Side-chain requirements for a minibinder against a YodL-like protein

The binder covered a surface of the YodL-like protein from Tissierella praeacuta that consisted largely of loops flanked by helices. Exposed phenylalanines lay there among arginines, serines and accessible backbone groups. The binder, a 72-residue design with three helices, met this surface mainly through its first and third helices. All structures and effects on binding described here were computational predictions, not measurements.

Target sequence: MQFMKNEESLKNVRIWQLKADSDFSMRFISFDEFEKQFGQPDKNSDEVIYDGSLPTNNLDAIYEICNSNHPNSYKGHSLSMSDVVEMYDENGSEFHYVDRFGFKEIGFETQEQTQAFDMKM

Starting binder sequence: SIFKEKLRIFLAIEEIVDKSNIKQLEELIEIFMEESDKLKKENFKEYEFEIEIIEMFIAAAKRKLKKLKKKQ

Co-folded model of the target and the binder:
Amino acid sequence: MQFMKNEESLKNVRIWQLKADSDFSMRFISFDEFEKQFGQPDKNSDEVIYDGSLPTNNLDAIYEICNSNHPNSYKGHSLSMSDVVEMYDENGSEFHYVDRFGFKEIGFETQEQTQAFDMKM
Amino acid sequence: SIFKEKLRIFLAIEEIVDKSNIKQLEELIEIFMEESDKLKKENFKEYEFEIEIIEMFIAAAKRKLKKLKKKQ
Repeated sequence: MQFMKNEESLKNVRIWQLKADSDFSMRFISFDEFEKQFGQPDKNSDEVIYDGSLPTNNLDAIYEICNSNHPNSYKGHSLSMSDVVEMYDENGSEFHYVDRFGFKEIGFETQEQTQAFDMKM
Repeated sequence: SIFKEKLRIFLAIEEIVDKSNIKQLEELIEIFMEESDKLKKENFKEYEFEIEIIEMFIAAAKRKLKKLKKKQ
């Protein structure tokens, strides 16, 4: 019976890349250096270049797929440092920044959300 | 792995950029921005890897240039 095992369902994958008109210095940088120079990653600076299903929830495997043979409808460059991988389903989204030595889970909020929070102080 | 290969390339780029002065970095950025734009217009898919390498150089050079100009 299905309740005998904890089986993880495949999530959908959304890939975010910095927009073409973004500051080039934001690209190919570790999360720690990005945060120091630019603050938190901001969806307004990024755009979705892939949204679909991949045959895995493993981030390392997703990286390999997005660098060796782009899936259908993939519109951006190969997955690289400073890109964001979103893993999502009906329960919500997880956002993973492609870091220098792997992935870093992030909040991936907009500047409008940050500004509104700061104004309440 | 592809991850390790791209990291090795990026680290080599950082080393080259780190040894460069302001004048060299400004020339590199100008030349590489033009070359990247040319390759994208010609055939983005065919030159995707070359374009990525060039853009790694531009990004690292811009960050180094900012650091050097801060010290002036």

Each variant was made from, and compared with, the parent sequence, meaning the best design up to that point. Substitutions always refer to the binder.

1. E14N+K67E replaced Glu14 in helix 1, which formed a salt bridge with target Arg100, and Lys67 in helix 3, which had no stable target contact. The modelled interface deteriorated. Neither new residue engaged the target, and binder Ile2 lost its contacts with target Glu64, although binder Lys66 gained bonds to target Asp23 and Ser25. Loss of the Arg100 salt bridge was a likely cause, but the substitutions were not separated here.

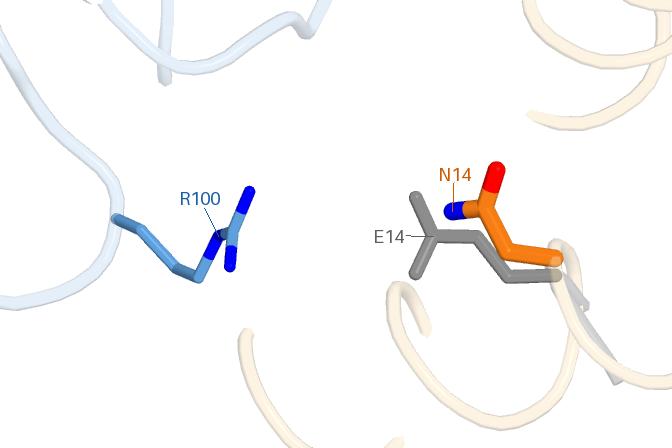
The E14N site and target Arg100, with the old side chain in gray, the new one in orange and the target in blue. Here and below, any dashes link polar atoms that lie close in one sampled model; the description keeps to bonds found in a majority of the models.

2. K6S+L7E altered neighbours in helix 1. Lys6 had hydrogen-bonded to target Asn67, Ser80 and the Leu79 backbone, while Leu7 rested against target Arg100 and Phe101. The variant was expected to be a much weaker binder, and it could not be placed reliably on the target. Serine probably lacked the reach of lysine, and glutamate may have been a poor partner for an aromatic ring.

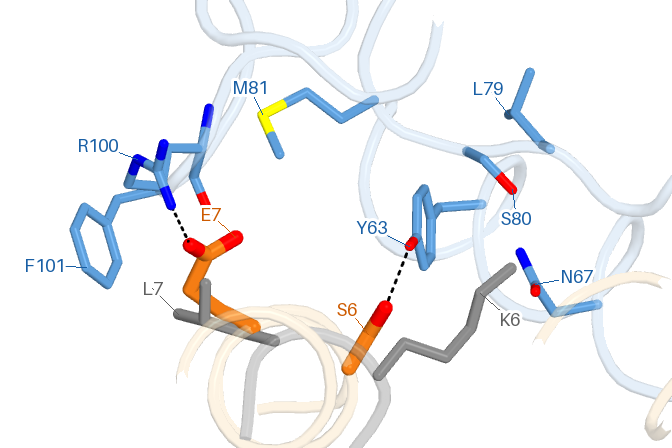
K6S+L7E, shown with target residues including Asn67, Ser80, Arg100 and Phe101.

3. K6Q changed only the lysine that bonded to target Asn67, Leu79 and Ser80. A large deterioration of the modelled interface followed. Gln6 hydrogen-bonded to target Tyr63 and Asn67 but no longer reached Leu79 or Ser80, and binder Met33 lost contact with target Phe24. Hydrogen bonding alone therefore seemed insufficient, which suggested a role for the charge or length of lysine.

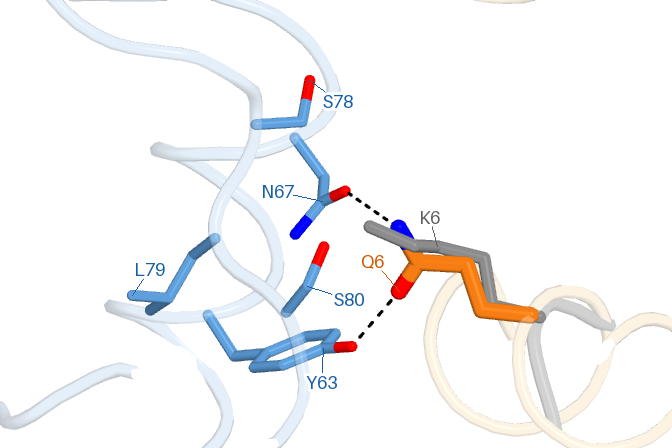
K6Q among target Tyr63, Asn67, Ser78, Leu79 and Ser80.

4. A59K+R63L lay in helix 3. Ala59 had sat against target Arg27, while Arg63 hydrogen-bonded to the target backbone at Ser25, Arg27 and Phe28 and leaned on Ser25 and Ile29. The modelled interface deteriorated sharply, leaving no dependable binding geometry. A leucine side chain cannot donate hydrogen bonds, and lysine brought bulk and positive charge near target Arg27, so either substitution could have been responsible.

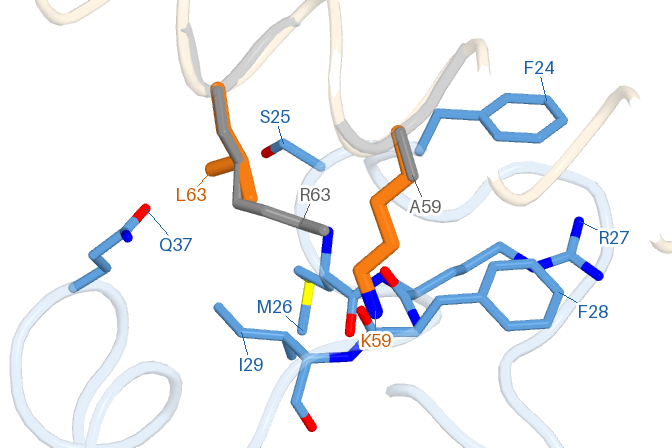
A59K+R63L superimposed on the parent pose, beside the target segment from Phe24 to Ile29.

5. M56I+A59S replaced residues that touched target Phe28 and Arg27, respectively. Predicted binding was essentially unchanged, and the parent sequence was retained. Ile56 kept the Phe28 contact, Ser59 hydrogen-bonded to the target backbone at Phe24 and Arg27, and binder Lys66 gained bonds to target Asp23 and Ser25. These conservative replacements appeared to fit, although the added polar contacts brought no net benefit.

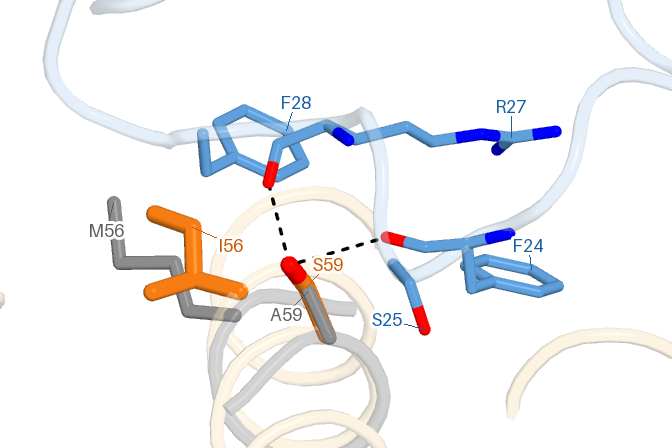
M56I+A59S with target Phe24, Ser25, Arg27 and Phe28.

6. E52V+R63T exchanged Glu52, which lay against target Phe28 and hydrogen-bonded to Ser80, along with the arginine that held the target backbone around Arg27. The result was expected to be a far weaker binder, and its contacts could not be assigned with confidence. Both new side chains are short and β-branched, so they may have fallen short of their partners while also destabilising helix 3.

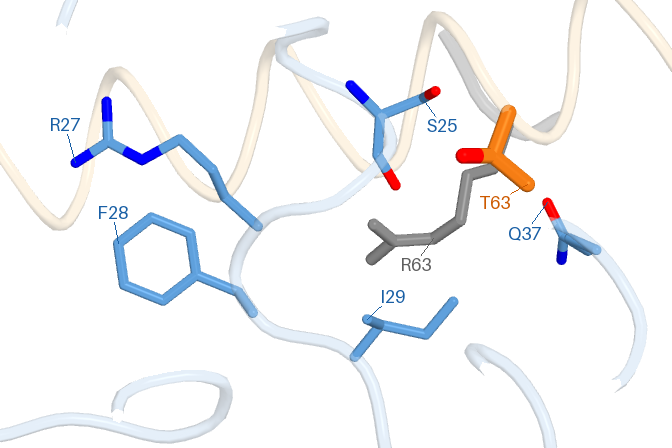
R63T overlaid on the parent pose, near target Ser25, Arg27, Phe28 and Ile29.

7. F3M replaced a ring near the start of helix 1 that contacted target Tyr63, Arg100, Phe101 and Gly102. The modelled interface improved, and this variant became the parent sequence. Met3 gave up Arg100 but kept the other partners and reached Phe103 on a target strand. Binder Lys4 also met target Phe101, while binder Ile2 left target Ser68. The flexible methionine probably fitted this aromatic patch better than a rigid ring did.

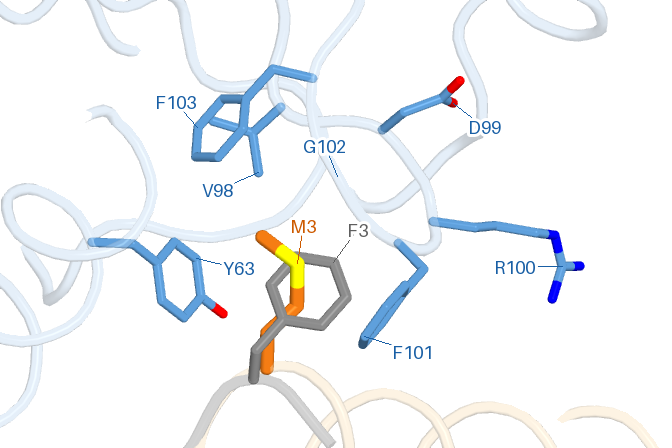
F3M with target Tyr63 and the segment from Val98 to Phe103.

8. A59P put proline in place of the alanine next to target Arg27. The modelled interface deteriorated severely, and no trustworthy complex emerged. Proline lacks the amide hydrogen needed within a helix. Since serine had been tolerated here in variant 5, distortion of helix 3 was the likely explanation.

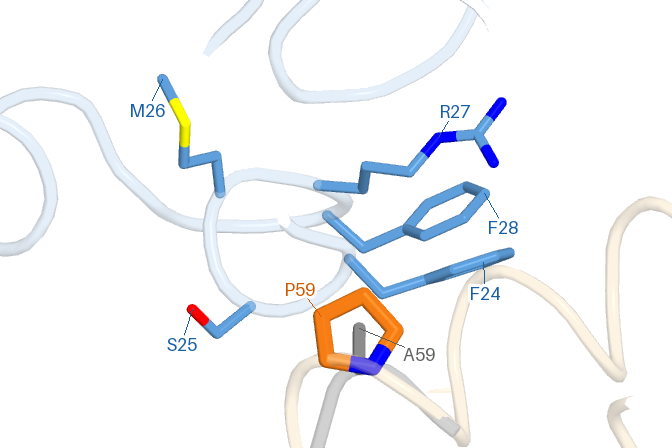
A59P superimposed on the parent pose, facing target residues Phe24 to Phe28.

9. M33L+R63N changed Met33 in helix 2, which touched target Phe24, and Arg63, the partner of the target backbone at Ser25, Arg27 and Phe28. A much weaker binder was expected, with no well-defined position on the target. Asparagine can donate hydrogen bonds but was probably too short to stand in for arginine. Any contribution from Leu33 remained unresolved.

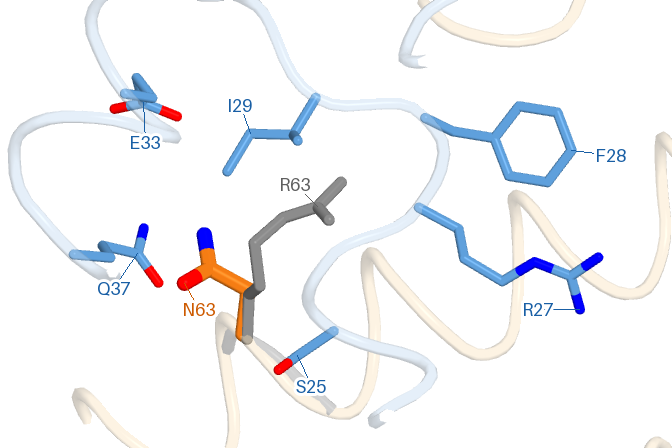
R63N overlaid on the parent pose, with target residues including Ser25, Arg27, Phe28 and Ile29.

10. R63Q altered the same backbone-binding arginine by itself. The modelled interface again deteriorated greatly, and the binder's placement became uncertain. Even a fairly long polar side chain was thus inadequate. The target backbone presumably favoured the reach and charged guanidinium group of arginine, whose loss could also account for variants 4, 6 and 9.

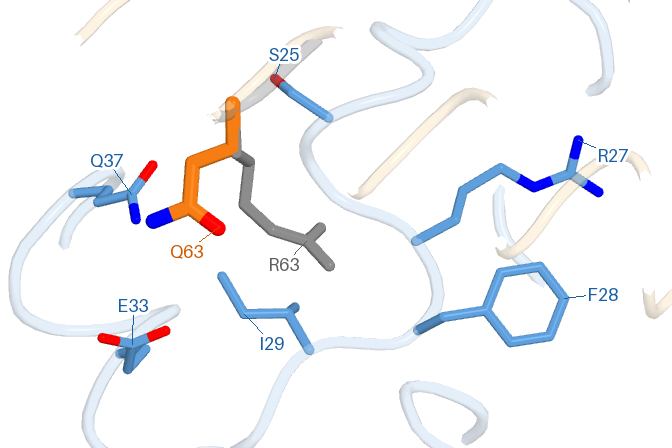
R63Q placed on the parent pose, near target Ser25, Arg27, Phe28 and Ile29.

11. E48Q neutralised a helix 3 glutamate that touched target His77 and hydrogen-bonded to the side chain and backbone of target Ser78. The variant was expected to bind about as well as the parent sequence and was not adopted. Gln48 lost the His77 contact but preserved the bonds to Ser78, suggesting that this site did not need a negative charge.

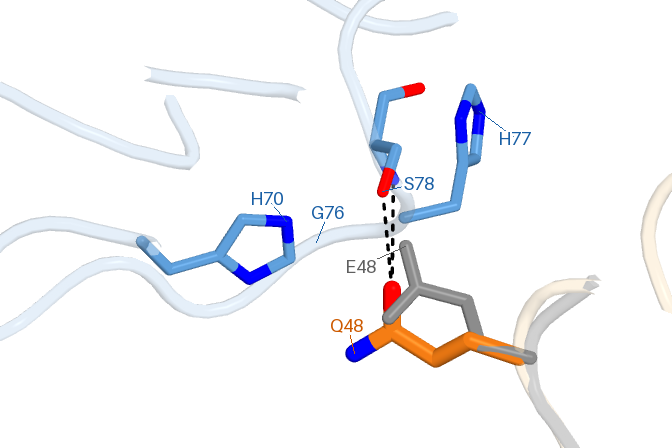
E48Q with target His70, Gly76, His77 and Ser78.

12. R8E+K66T replaced Arg8, which had no persistent target contact, and Lys66, which only grazed target Ser25 and Phe38. This variant was expected to be a stronger binder, and both substitutions joined F3M in the parent sequence. Neither new residue held a contact with the target. Binder Ala59 shifted from target Arg27 to Phe28, while binder Lys4 and Lys6 lost target Phe101 and Ser80, respectively. These contacts did not explain the gain, although the binder's more negative overall charge may have contributed.

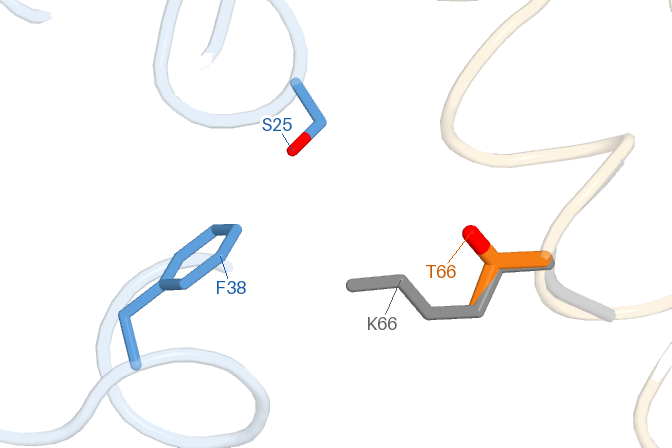
K66T beside target Ser25 and Phe38.

13. A12V+E55D combined a substitution at Ala12, which did not engage the target, with shortening of Glu55, which lay on target Phe24 and formed a salt bridge with Arg27. The modelled interface was of similar quality, so the parent sequence stood. Asp55 retained both interactions and also touched target Phe28, and binder Lys4 regained target Phe101. An acidic side chain of either length apparently sufficed.

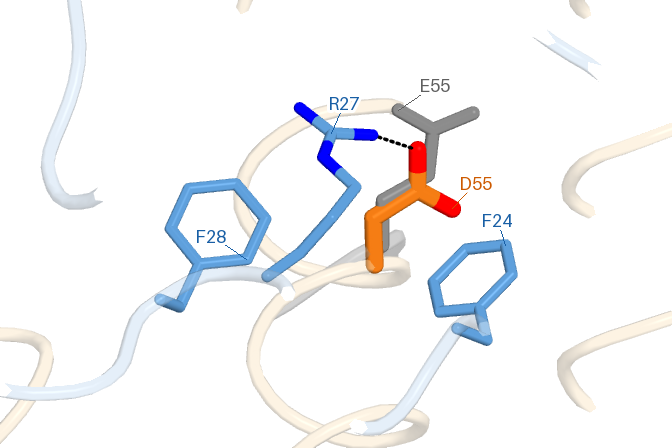
E55D with target Phe24, Arg27 and Phe28.

14. E14N, this time alone, removed the carboxylate paired with target Arg100. The variant was expected to be a much weaker binder, and no reliable arrangement of the complex was found. This supported an important role for the salt bridge. The loss was larger than in variant 1, but that variant had a different parent sequence and also carried K67E.

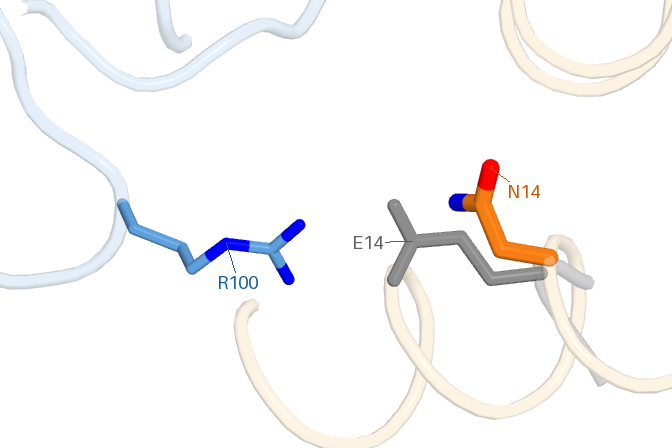
E14N superimposed on the parent pose, opposite target Arg100.

15. E14Q+T66K replaced the partner of target Arg100 with an amide of matching length and restored lysine at position 66, where threonine had made no lasting contact. The modelled interface deteriorated. Neither new residue engaged the target. Binder Phe10 and Ala59 lost target Phe28, although binder Glu55 gained it and binder Lys6 recovered its bond to target Ser80. Together with the E14N variants, this pointed to charge, more than length, as the requirement at position 14.

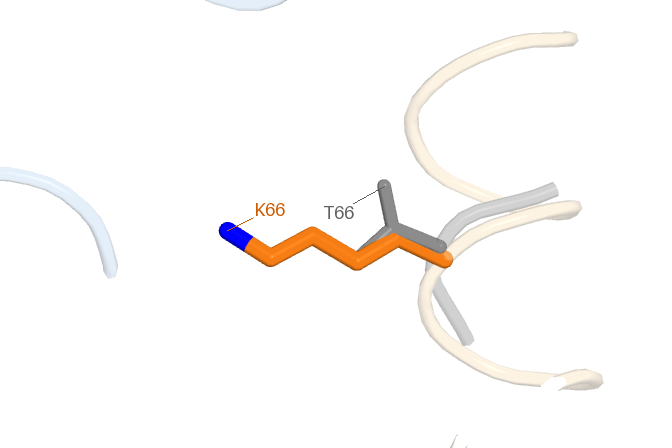
The T66K site, with no target residue near enough to be drawn.

16. M3F+F44S reverted the methionine lying among target Tyr63, Phe101, Gly102 and Phe103, and replaced Phe44, which rested on target His77. A weaker binder was expected. Phe3 returned to target Arg100 at the expense of Phe103, Ser44 found no stable partner, and several other contacts reverted to their starting pattern. In view of variant 7, the reversion probably contributed, so the separate value of Phe44 remained unknown.

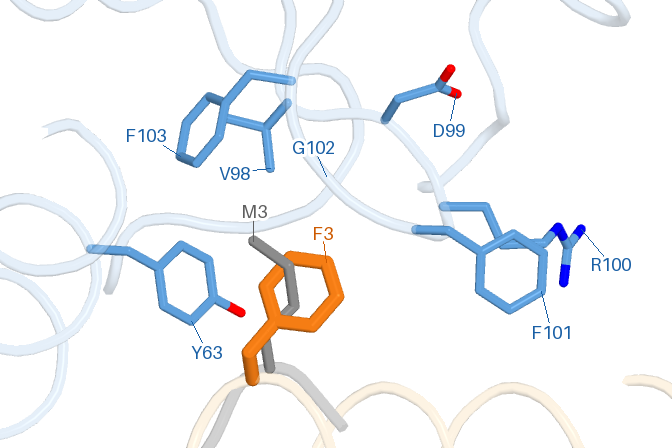
M3F with target Tyr63 and residues Val98 to Phe103.

17. L11E+T66K changed Leu11, at the fringe of target Arg100, and Thr66, which had no steady partner. The modelled interface neither improved nor deteriorated appreciably, and the substitutions were not kept. Glu11 only brushed Arg100, which may explain why the added acid did not help. The apparent tolerance of Lys66 hinted that R8E mattered more in variant 12, although no variant isolated it.

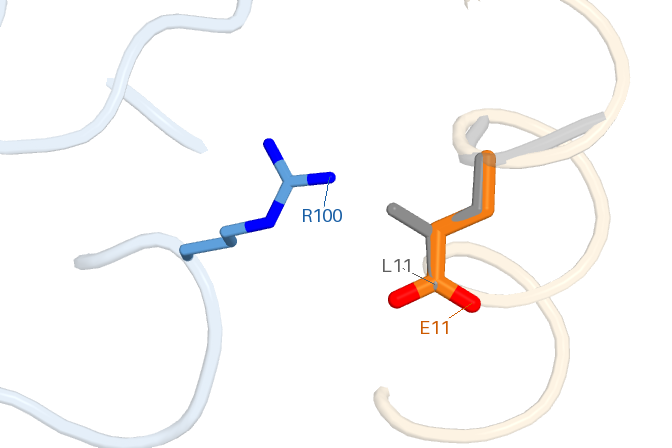
L11E and target Arg100.

18. K62L replaced a helix 3 lysine that lay against target Phe24. The modelled interface deteriorated markedly, and the new contacts could not be established. Although leucine is more hydrophobic, its branched shape may have suited the ring less well than the extended lysine chain. The positive charge may also have been useful near target Phe24 and Asp23.

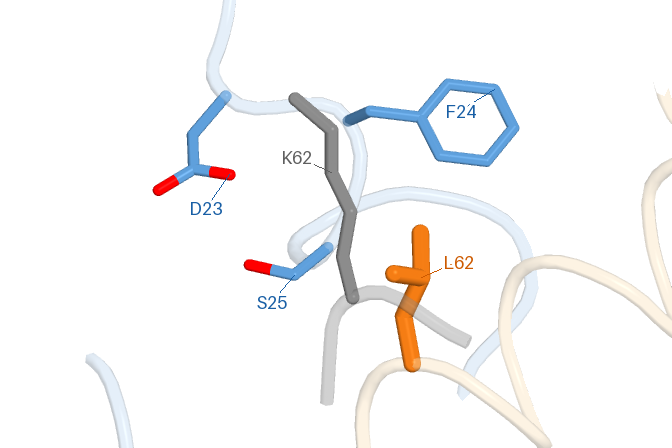
K62L overlaid on the parent pose, beside target Asp23, Phe24 and Ser25.

The best design was variant 12, which carried F3M+R8E+K66T relative to the start. Its interface was predicted with confidence, and it was expected to be a much stronger binder than the starting design.

Final binder sequence: SIMKEKLEIFLAIEEIVDKSNIKQLEELIEIFMEESDKLKKENFKEYEFEIEIIEMFIAAAKRKLTKLKKKQ

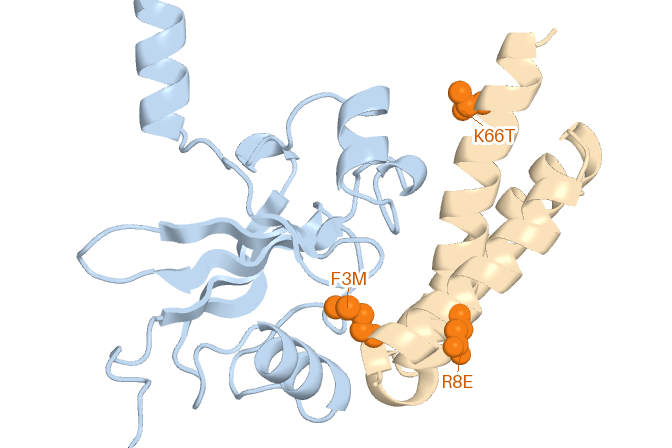
The final complex, with the target in pale blue, the binder in pale orange and the side chains changed by F3M+R8E+K66T as orange spheres.

Taken together, the predictions favoured a binder with specific charged side chains set around hydrophobic contacts. Single substitutions gave the clearest support to binder Arg63 against the target backbone at Ser25, Arg27 and Phe28, binder Glu14 opposite target Arg100, binder Lys6 near target Asn67, and binder Lys62 along target Phe24. At binder position 3, flexible methionine was preferred to phenylalanine for the patch formed by target Tyr63, Phe101 and Phe103. Binder Leu7, Phe10, Met33 and Met56 also covered target phenylalanines, although their individual contributions were not tested.

The predictions allowed more freedom elsewhere in the binder, accepting glutamate or glutamine at position 48, either acid at 55, methionine or isoleucine at 56, and alanine or serine at 59. They also favoured the joint replacement of the peripheral basic residues at 8 and 66. The changes they argued against were shorter, neutral side chains at positions 6, 62 and 63, loss of the negative charge at 14, and proline at position 59 within helix 3.